# Tuning a helical minibinder against a fungal CENP-V/GFA domain protein

The starting design is a three-helix minibinder of 70 residues that lays its first two helices against a CENP-V/GFA domain-containing protein from sordariomyceta.

Target sequence: MVATDPKTPGPFIPLASLAQDGWSNDDEATATCLCGTVQFAFSTQEKHILNRFVCHCADCRKLSSSMFCSAFSVPEEAVRFLRGKENVKVFQHHQTTASGKAMSNYFCATCGNLMYRTSAMQEGFYIIRLGVVDDFRLAETKLRPNMEVYIGTKVDWVPQLENMAQIGDVMALAKE

Starting binder: RSDEQYEDYKLKMAFMQMVQAAKDAGGDEEAFDKQVELLYRGLGNLNYPISLEAVKEAVKAALEKAAANQ

The two are predicted to dock like this:
Amino acid sequence: MVATDPKTPGPFIPLASLAQDGWSNDDEATATCLCGTVQFAFSTQEKHILNRFVCHCADCRKLSSSMFCSAFSVPEEAVRFLRGKENVKVFQHHQTTASGKAMSNYFCATCGNLMYRTSAMQEGFYIIRLGVVDDFRLAETKLRPNMEVYIGTKVDWVPQLENMAQIGDVMALAKE
Amino acid sequence: RSDEQYEDYKLKMAFMQMVQAAKDAGGDEEAFDKQVELLYRGLGNLNYPISLEAVKEAVKAALEKAAANQ
């Protein structure tokens, strides 16, 4: 049984995808694109969650058509597609990345939902967009961001988020 | 990958972030402490724990080495 009210204990999976078969348990959760064609499961075990962040960089603003994105990273081996992997399209570029290295954007070819990214700077990990996770409760628990990055391009009407580290440029140590 | 390998990679990534946050603090000790503690708490439970104090010392040492190489 999934909750229909965020105050009820257990997973909270609102009707935000045309497919209504998302789930989560103690070890894994699903992400489903808006039209339901692409679905994958990923580990929510603490050891597999590399990072959890809000990003204000210019690329993320363009990609999200919003003033920031939120994301988290898990190892590729901790992700398994349940359906629709063949319907995933990729856009890759390096021209605007701070590192100068390639960034790949993976989205559903049917509905355009950007679901995850990969980076040459973080090989072997999927950088999953938090908004495609079916159990909305996870965004406030296991997947809650603990840092904001690229804050130099944050718009001034977005306040500093509580209990998050403030980092200007995560790629400065990598020299791009 | 083993549990130890995941934990090691997670710690290395967090350390790089702490060094960047320390550079952004620009010598402000209060900002340094706040940012490093927030990133440290984000590591969660570690099988091989390291104290916050040890982490702060390591970050300061990394900054000193970077400054000496300029």

Helix 1 stretches from the target's K47, L50 and F125 to its I167 and L173. Helix 2 lies along the target's N163 to I167 and beside M147, and the following loop reaches target E46.

All structures and outcomes here come from a prediction model, not from experiments. Each variant is compared with the incumbent, the best design so far, and mutations always refer to the binder.

## Helix 2 and the loops

L38I leaves predicted binding about the same. Leucine in helix 2 rests on the target's N163 and A165, and isoleucine adds N146 and M164. The wider reach brings no clear benefit, so the starting design remains the incumbent.

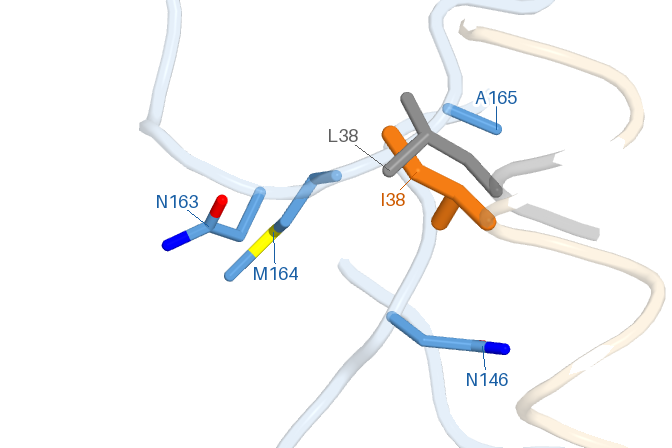
L38I beside target N146, N163, M164 and A165, with the old side chain gray, the new one orange and target residues blue. Only one of the repeated predictions is pictured each time, with dashes for its possible hydrogen bonds; the text follows the consensus of the predictions, so the two can differ.

R1F+N45P+Y48R+V59L is less likely to bind, by the model, which cannot place it reliably. Phenylalanine cannot keep R1's salt bridge to target E77, and proline constrains a backbone that hydrogen-bonds to target E46. Either could contribute, while Y48 and V59 have no lasting target contact to lose.

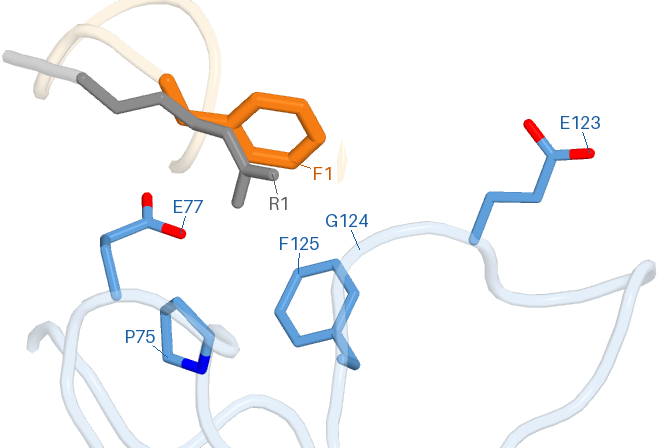
R1F with target P75, E77, G124 and F125.

## The face of helix 1

Q17I is predicted to boost binding. Glutamine lies against the target's nonpolar M147 and I167, and isoleucine keeps both while adding V170. A hydrocarbon side chain probably suits this patch better than an amide that prefers water. Elsewhere, binder K10 gains a hydrogen bond to the backbone of target I49, and binder Q20 leaves target D169. This variant becomes the incumbent.

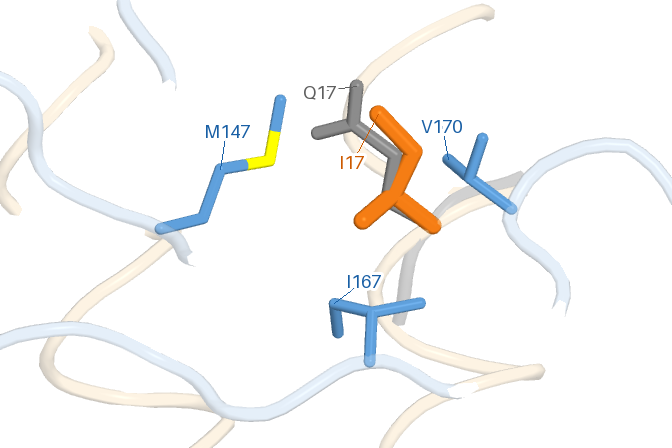
Q17I with target M147, I167 and V170.

With Y6L, the model expects stronger binding. Tyrosine contacts the target's H48, P75 and E77 and hydrogen-bonds to E77, whereas leucine touches only P75. However, binder R1 now meets target G124 and hydrogen-bonds to its backbone. The smaller side chain may let this end of the binder settle more comfortably. Y6L is carried forward.

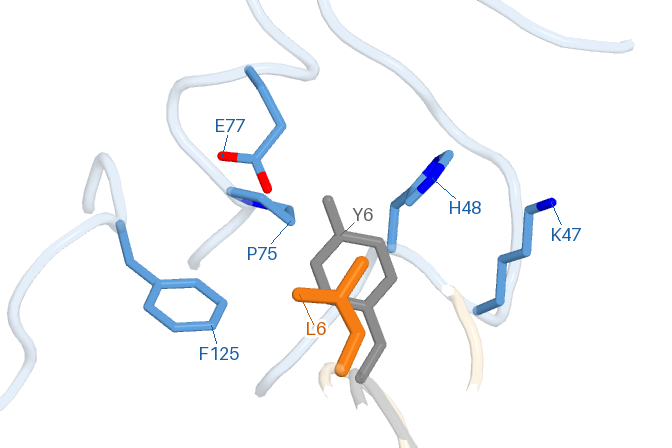
Y6L with target H48, P75, E77 and F125.

## Helix 2 against the target's strand

L39R is predicted to weaken binding sharply. Leucine sits against the target's M147 and A165, but with arginine the model finds no trustworthy arrangement. A long, charged side chain is probably hard to accommodate on this nonpolar surface, so L39 stays.

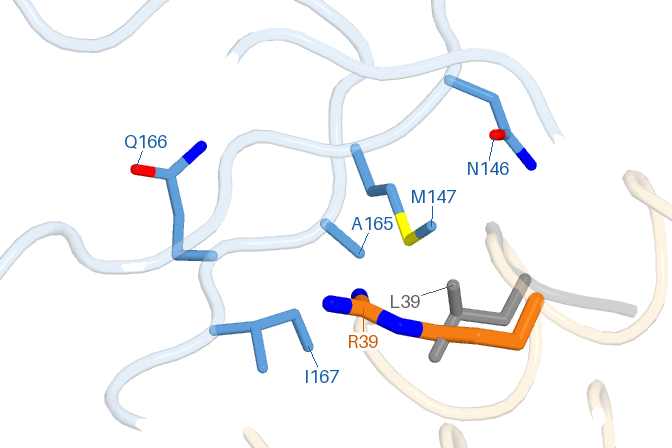
L39R, overlaid on the earlier design's pose, with target M147, A165 and I167.

Q35E makes binding far less likely, by the model, and is discarded. Glutamine touches the target's A165 and Q166 and hydrogen-bonds to the Q166 backbone. Glutamate is nearly the same shape, yet the binder's position becomes uncertain. It carries a negative charge and cannot donate a hydrogen bond, either of which might matter beside a strand's backbone.

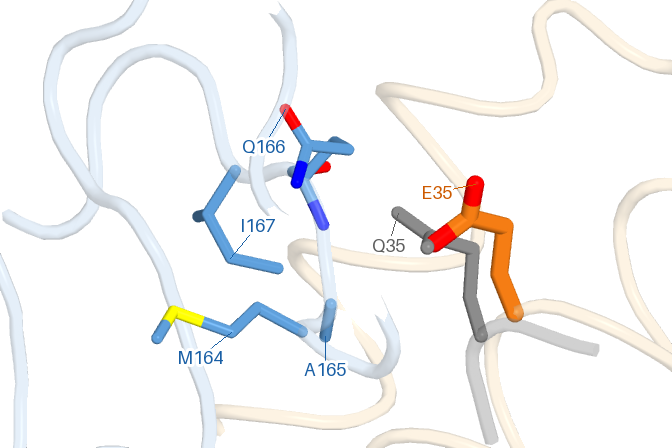
Q35E, overlaid on the earlier design's pose, with target A165 and Q166.

Q35S+L38I is predicted to strengthen binding. Serine touches only target A165, giving up the hydrogen bond to Q166, while isoleucine trades target A165 for N146 and keeps N163 and M164. Binder N45 also loses its bond to target E46. The Q166 bond is evidently dispensable, which suggests that glutamate's problem is its charge. L38I alone makes little difference in the starting design, but serine is not tested alone, so the credit belongs to the pair. Both join the incumbent.

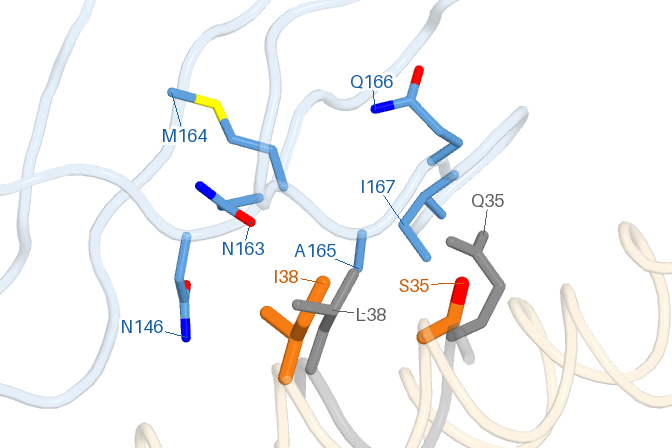
Q35S+L38I with target N146, N163, M164, A165 and Q166.

## The rim of the interface

G44S diminishes predicted binding. This loop glycine only grazes target E46, and serine makes no lasting contact. Binder S35 gains a hydrogen bond to the target's Q166 backbone and binder N45 meets E46, so the contacts do not explain the decline. The loop may need glycine's flexibility, and G44 is retained.

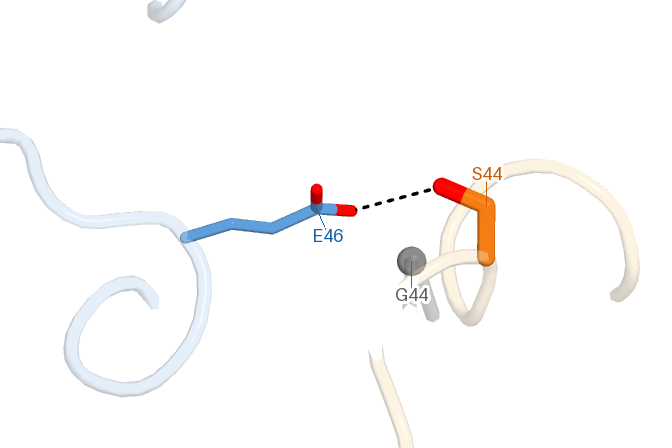
G44S near target E46.

The model rates K12R+M16P+D33N+I38L as less likely to bind, and it is dropped. Positions 12 and 33 stay clear of the target, and leucine at 38 keeps target N163 and M164 while its backbone hydrogen-bonds to N146. Methionine at 16 covers the target's L173 and A174, but proline merely brushes L173. Because proline also disrupts helices, it is the likeliest cause, though it is not isolated.

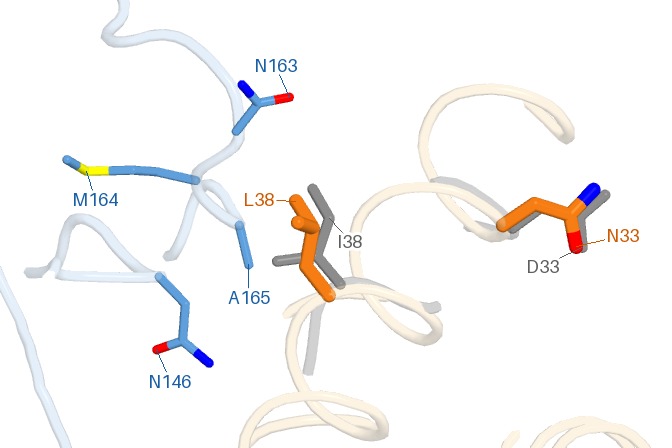
I38L and D33N, with target N146, N163, M164 and A165.

N45K has no appreciable effect on predicted binding. Asparagine skims target E46, and the lysine variant forms a backbone hydrogen bond to it. No salt bridge appears despite the opposite charges, and the incumbent is unchanged.

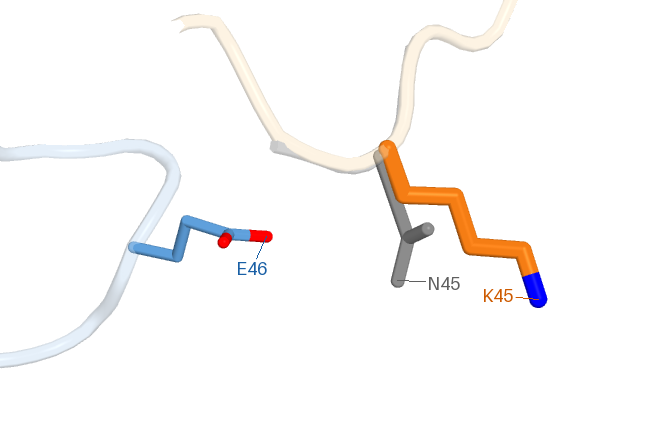
N45K near target E46.

D24I is predicted to diminish binding greatly. Aspartate in helix 1 hydrogen-bonds to the backbone of target G168. Isoleucine loses that bond and instead lies against the target's I151, Q166, I167 and G168. The added surface apparently cannot replace a well-placed polar anchor, so D24 stays.

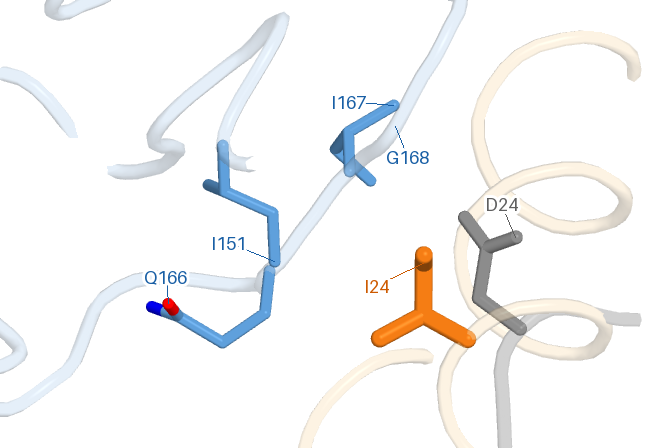
D24I with target I151, Q166, I167 and G168.

## Across the binding face

R1E+Y9R+K10D+L39K is far less likely to bind, by the model, and cannot be positioned with confidence. R1E puts a negative charge where arginine pairs with target E77, and K10D removes a lysine that bonds to the target's E46 and I49 backbones. Y9R brings charge to the target's nonpolar L50 and F125, as L39K does to its M147 and A165. Any of these could be responsible, and none is kept.

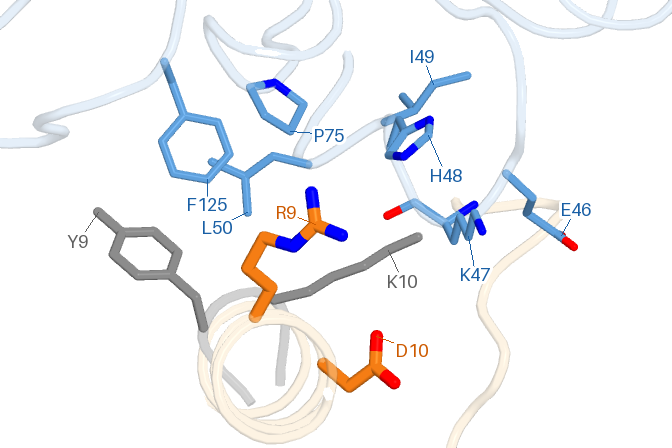
Y9R and K10D, overlaid on the earlier design's pose, with target E46, I49, L50 and F125.

For R1F+M16Q+N45P+N47K, the prediction is weaker binding. Phenylalanine still touches the target's G124 and F125 and makes a backbone hydrogen bond to E77, but the salt bridge and the bond to G124 disappear. Glutamine at 16 keeps target L173 and loses A174, and binder V19 leaves L173. Neither P45 nor K47 in the binder holds a target contact. Losses at both ends of helix 1 plausibly add up, and the incumbent stands.

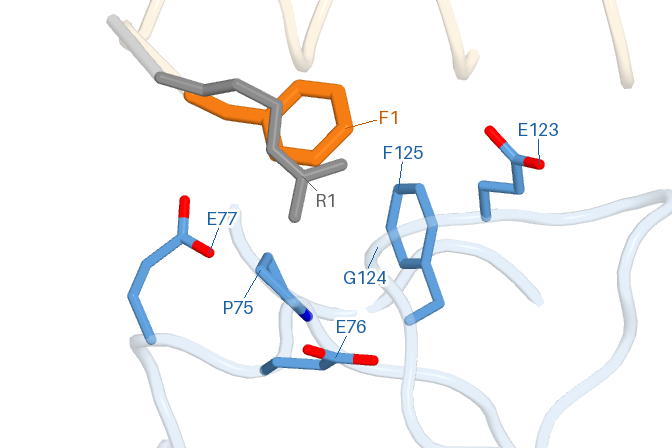
R1F with target E77, G124 and F125.

I17V+G42L is predicted to weaken binding severely, leaving no dependable model of the complex. Valine shortens the side chain that fills the target's M147, I167 and V170 patch. Leucine adds bulk where glycine lies just against target R52 and N146. A gap, a clash or both could be at work, and the pair is set aside.

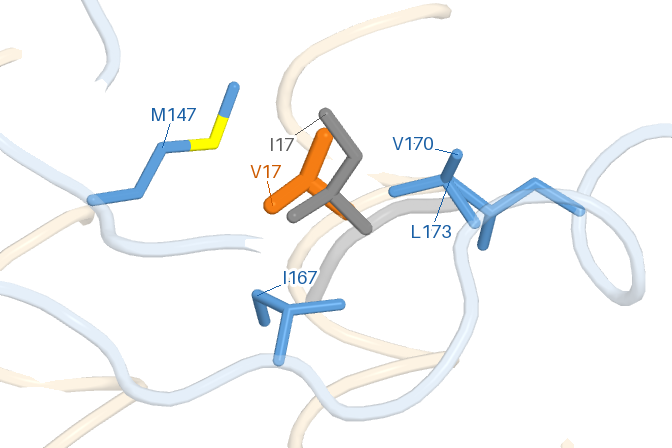
I17V with target M147, I167, V170 and L173.

Y9L+M13Y+V19H+G44Y brings a steep fall in predicted binding and is also set aside. The incumbent's Y9 covers target L50 and F125, its M13 meets L50 and Q122, its V19 touches L173, and its G44 grazes E46. The variant's placement is too uncertain to show new contacts. Reshaping both side chains around target L50 may spoil the fit, but the polar histidine or the lost glycine could matter too.

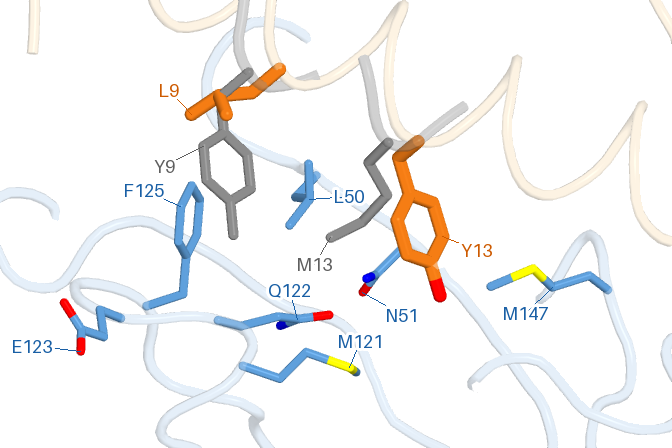
M13Y and Y9L, overlaid on the earlier design's pose, with target L50, Q122 and F125.

N45K+Y48K+K60R+A66I is more likely to bind, by the model. K45 again makes a backbone hydrogen bond to target E46, a change that does little alone. Binder positions 48 and 60 have no lasting target contact before or after. Alanine at 66 has none either, but isoleucine reaches from helix 3 to target L173. Extra nonpolar cover there is a plausible explanation, although no variant separates it from the rest. All four mutations are carried forward.

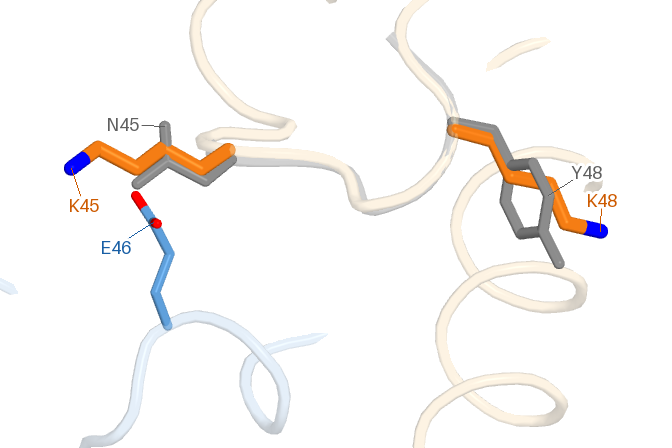
N45K and Y48K, with target E46.

## What this target wants

That last variant is the best overall and, by the model, far more likely to bind than the start, with a confidently predicted interface. It carries Y6L+Q17I+Q35S+L38I+N45K+Y48K+K60R+A66I.

Final binder: RSDEQLEDYKLKMAFMIMVQAAKDAGGDEEAFDKSVEILYRGLGKLNKPISLEAVKEAVRAALEKIAANQ

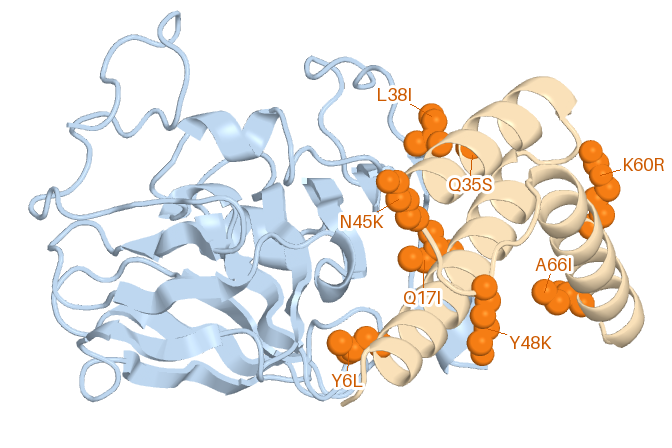
The final complex, with the target pale blue, the binder pale orange and side chains that differ from the start as orange spheres.

The predictions favor a nonpolar center, with binder I17 and L39 covering the target's M147, A165, I167 and V170. They also prefer leucine to tyrosine at binder position 6, beside target P75, and a small, neutral serine at 35 paired with I38. In the best model, binder Y9 and M13 cover target L50, while M16, V19 and I66 surround target L173, though these positions are tested only in combination.

At the edges, the predictions favor polar anchors. The clearest is binder D24 at the target's G168 backbone. Grouped mutations give weaker support for R1 at target E77 and K10 at the target's E46 and I49 backbones.

They disfavor positive charge at binder position 39, glutamate at 35, isoleucine at 24 and the loss of G44, and less certainly proline at 16 or bulk at 42. Matching each side chain to its patch appears to matter more than enlarging the contact surface.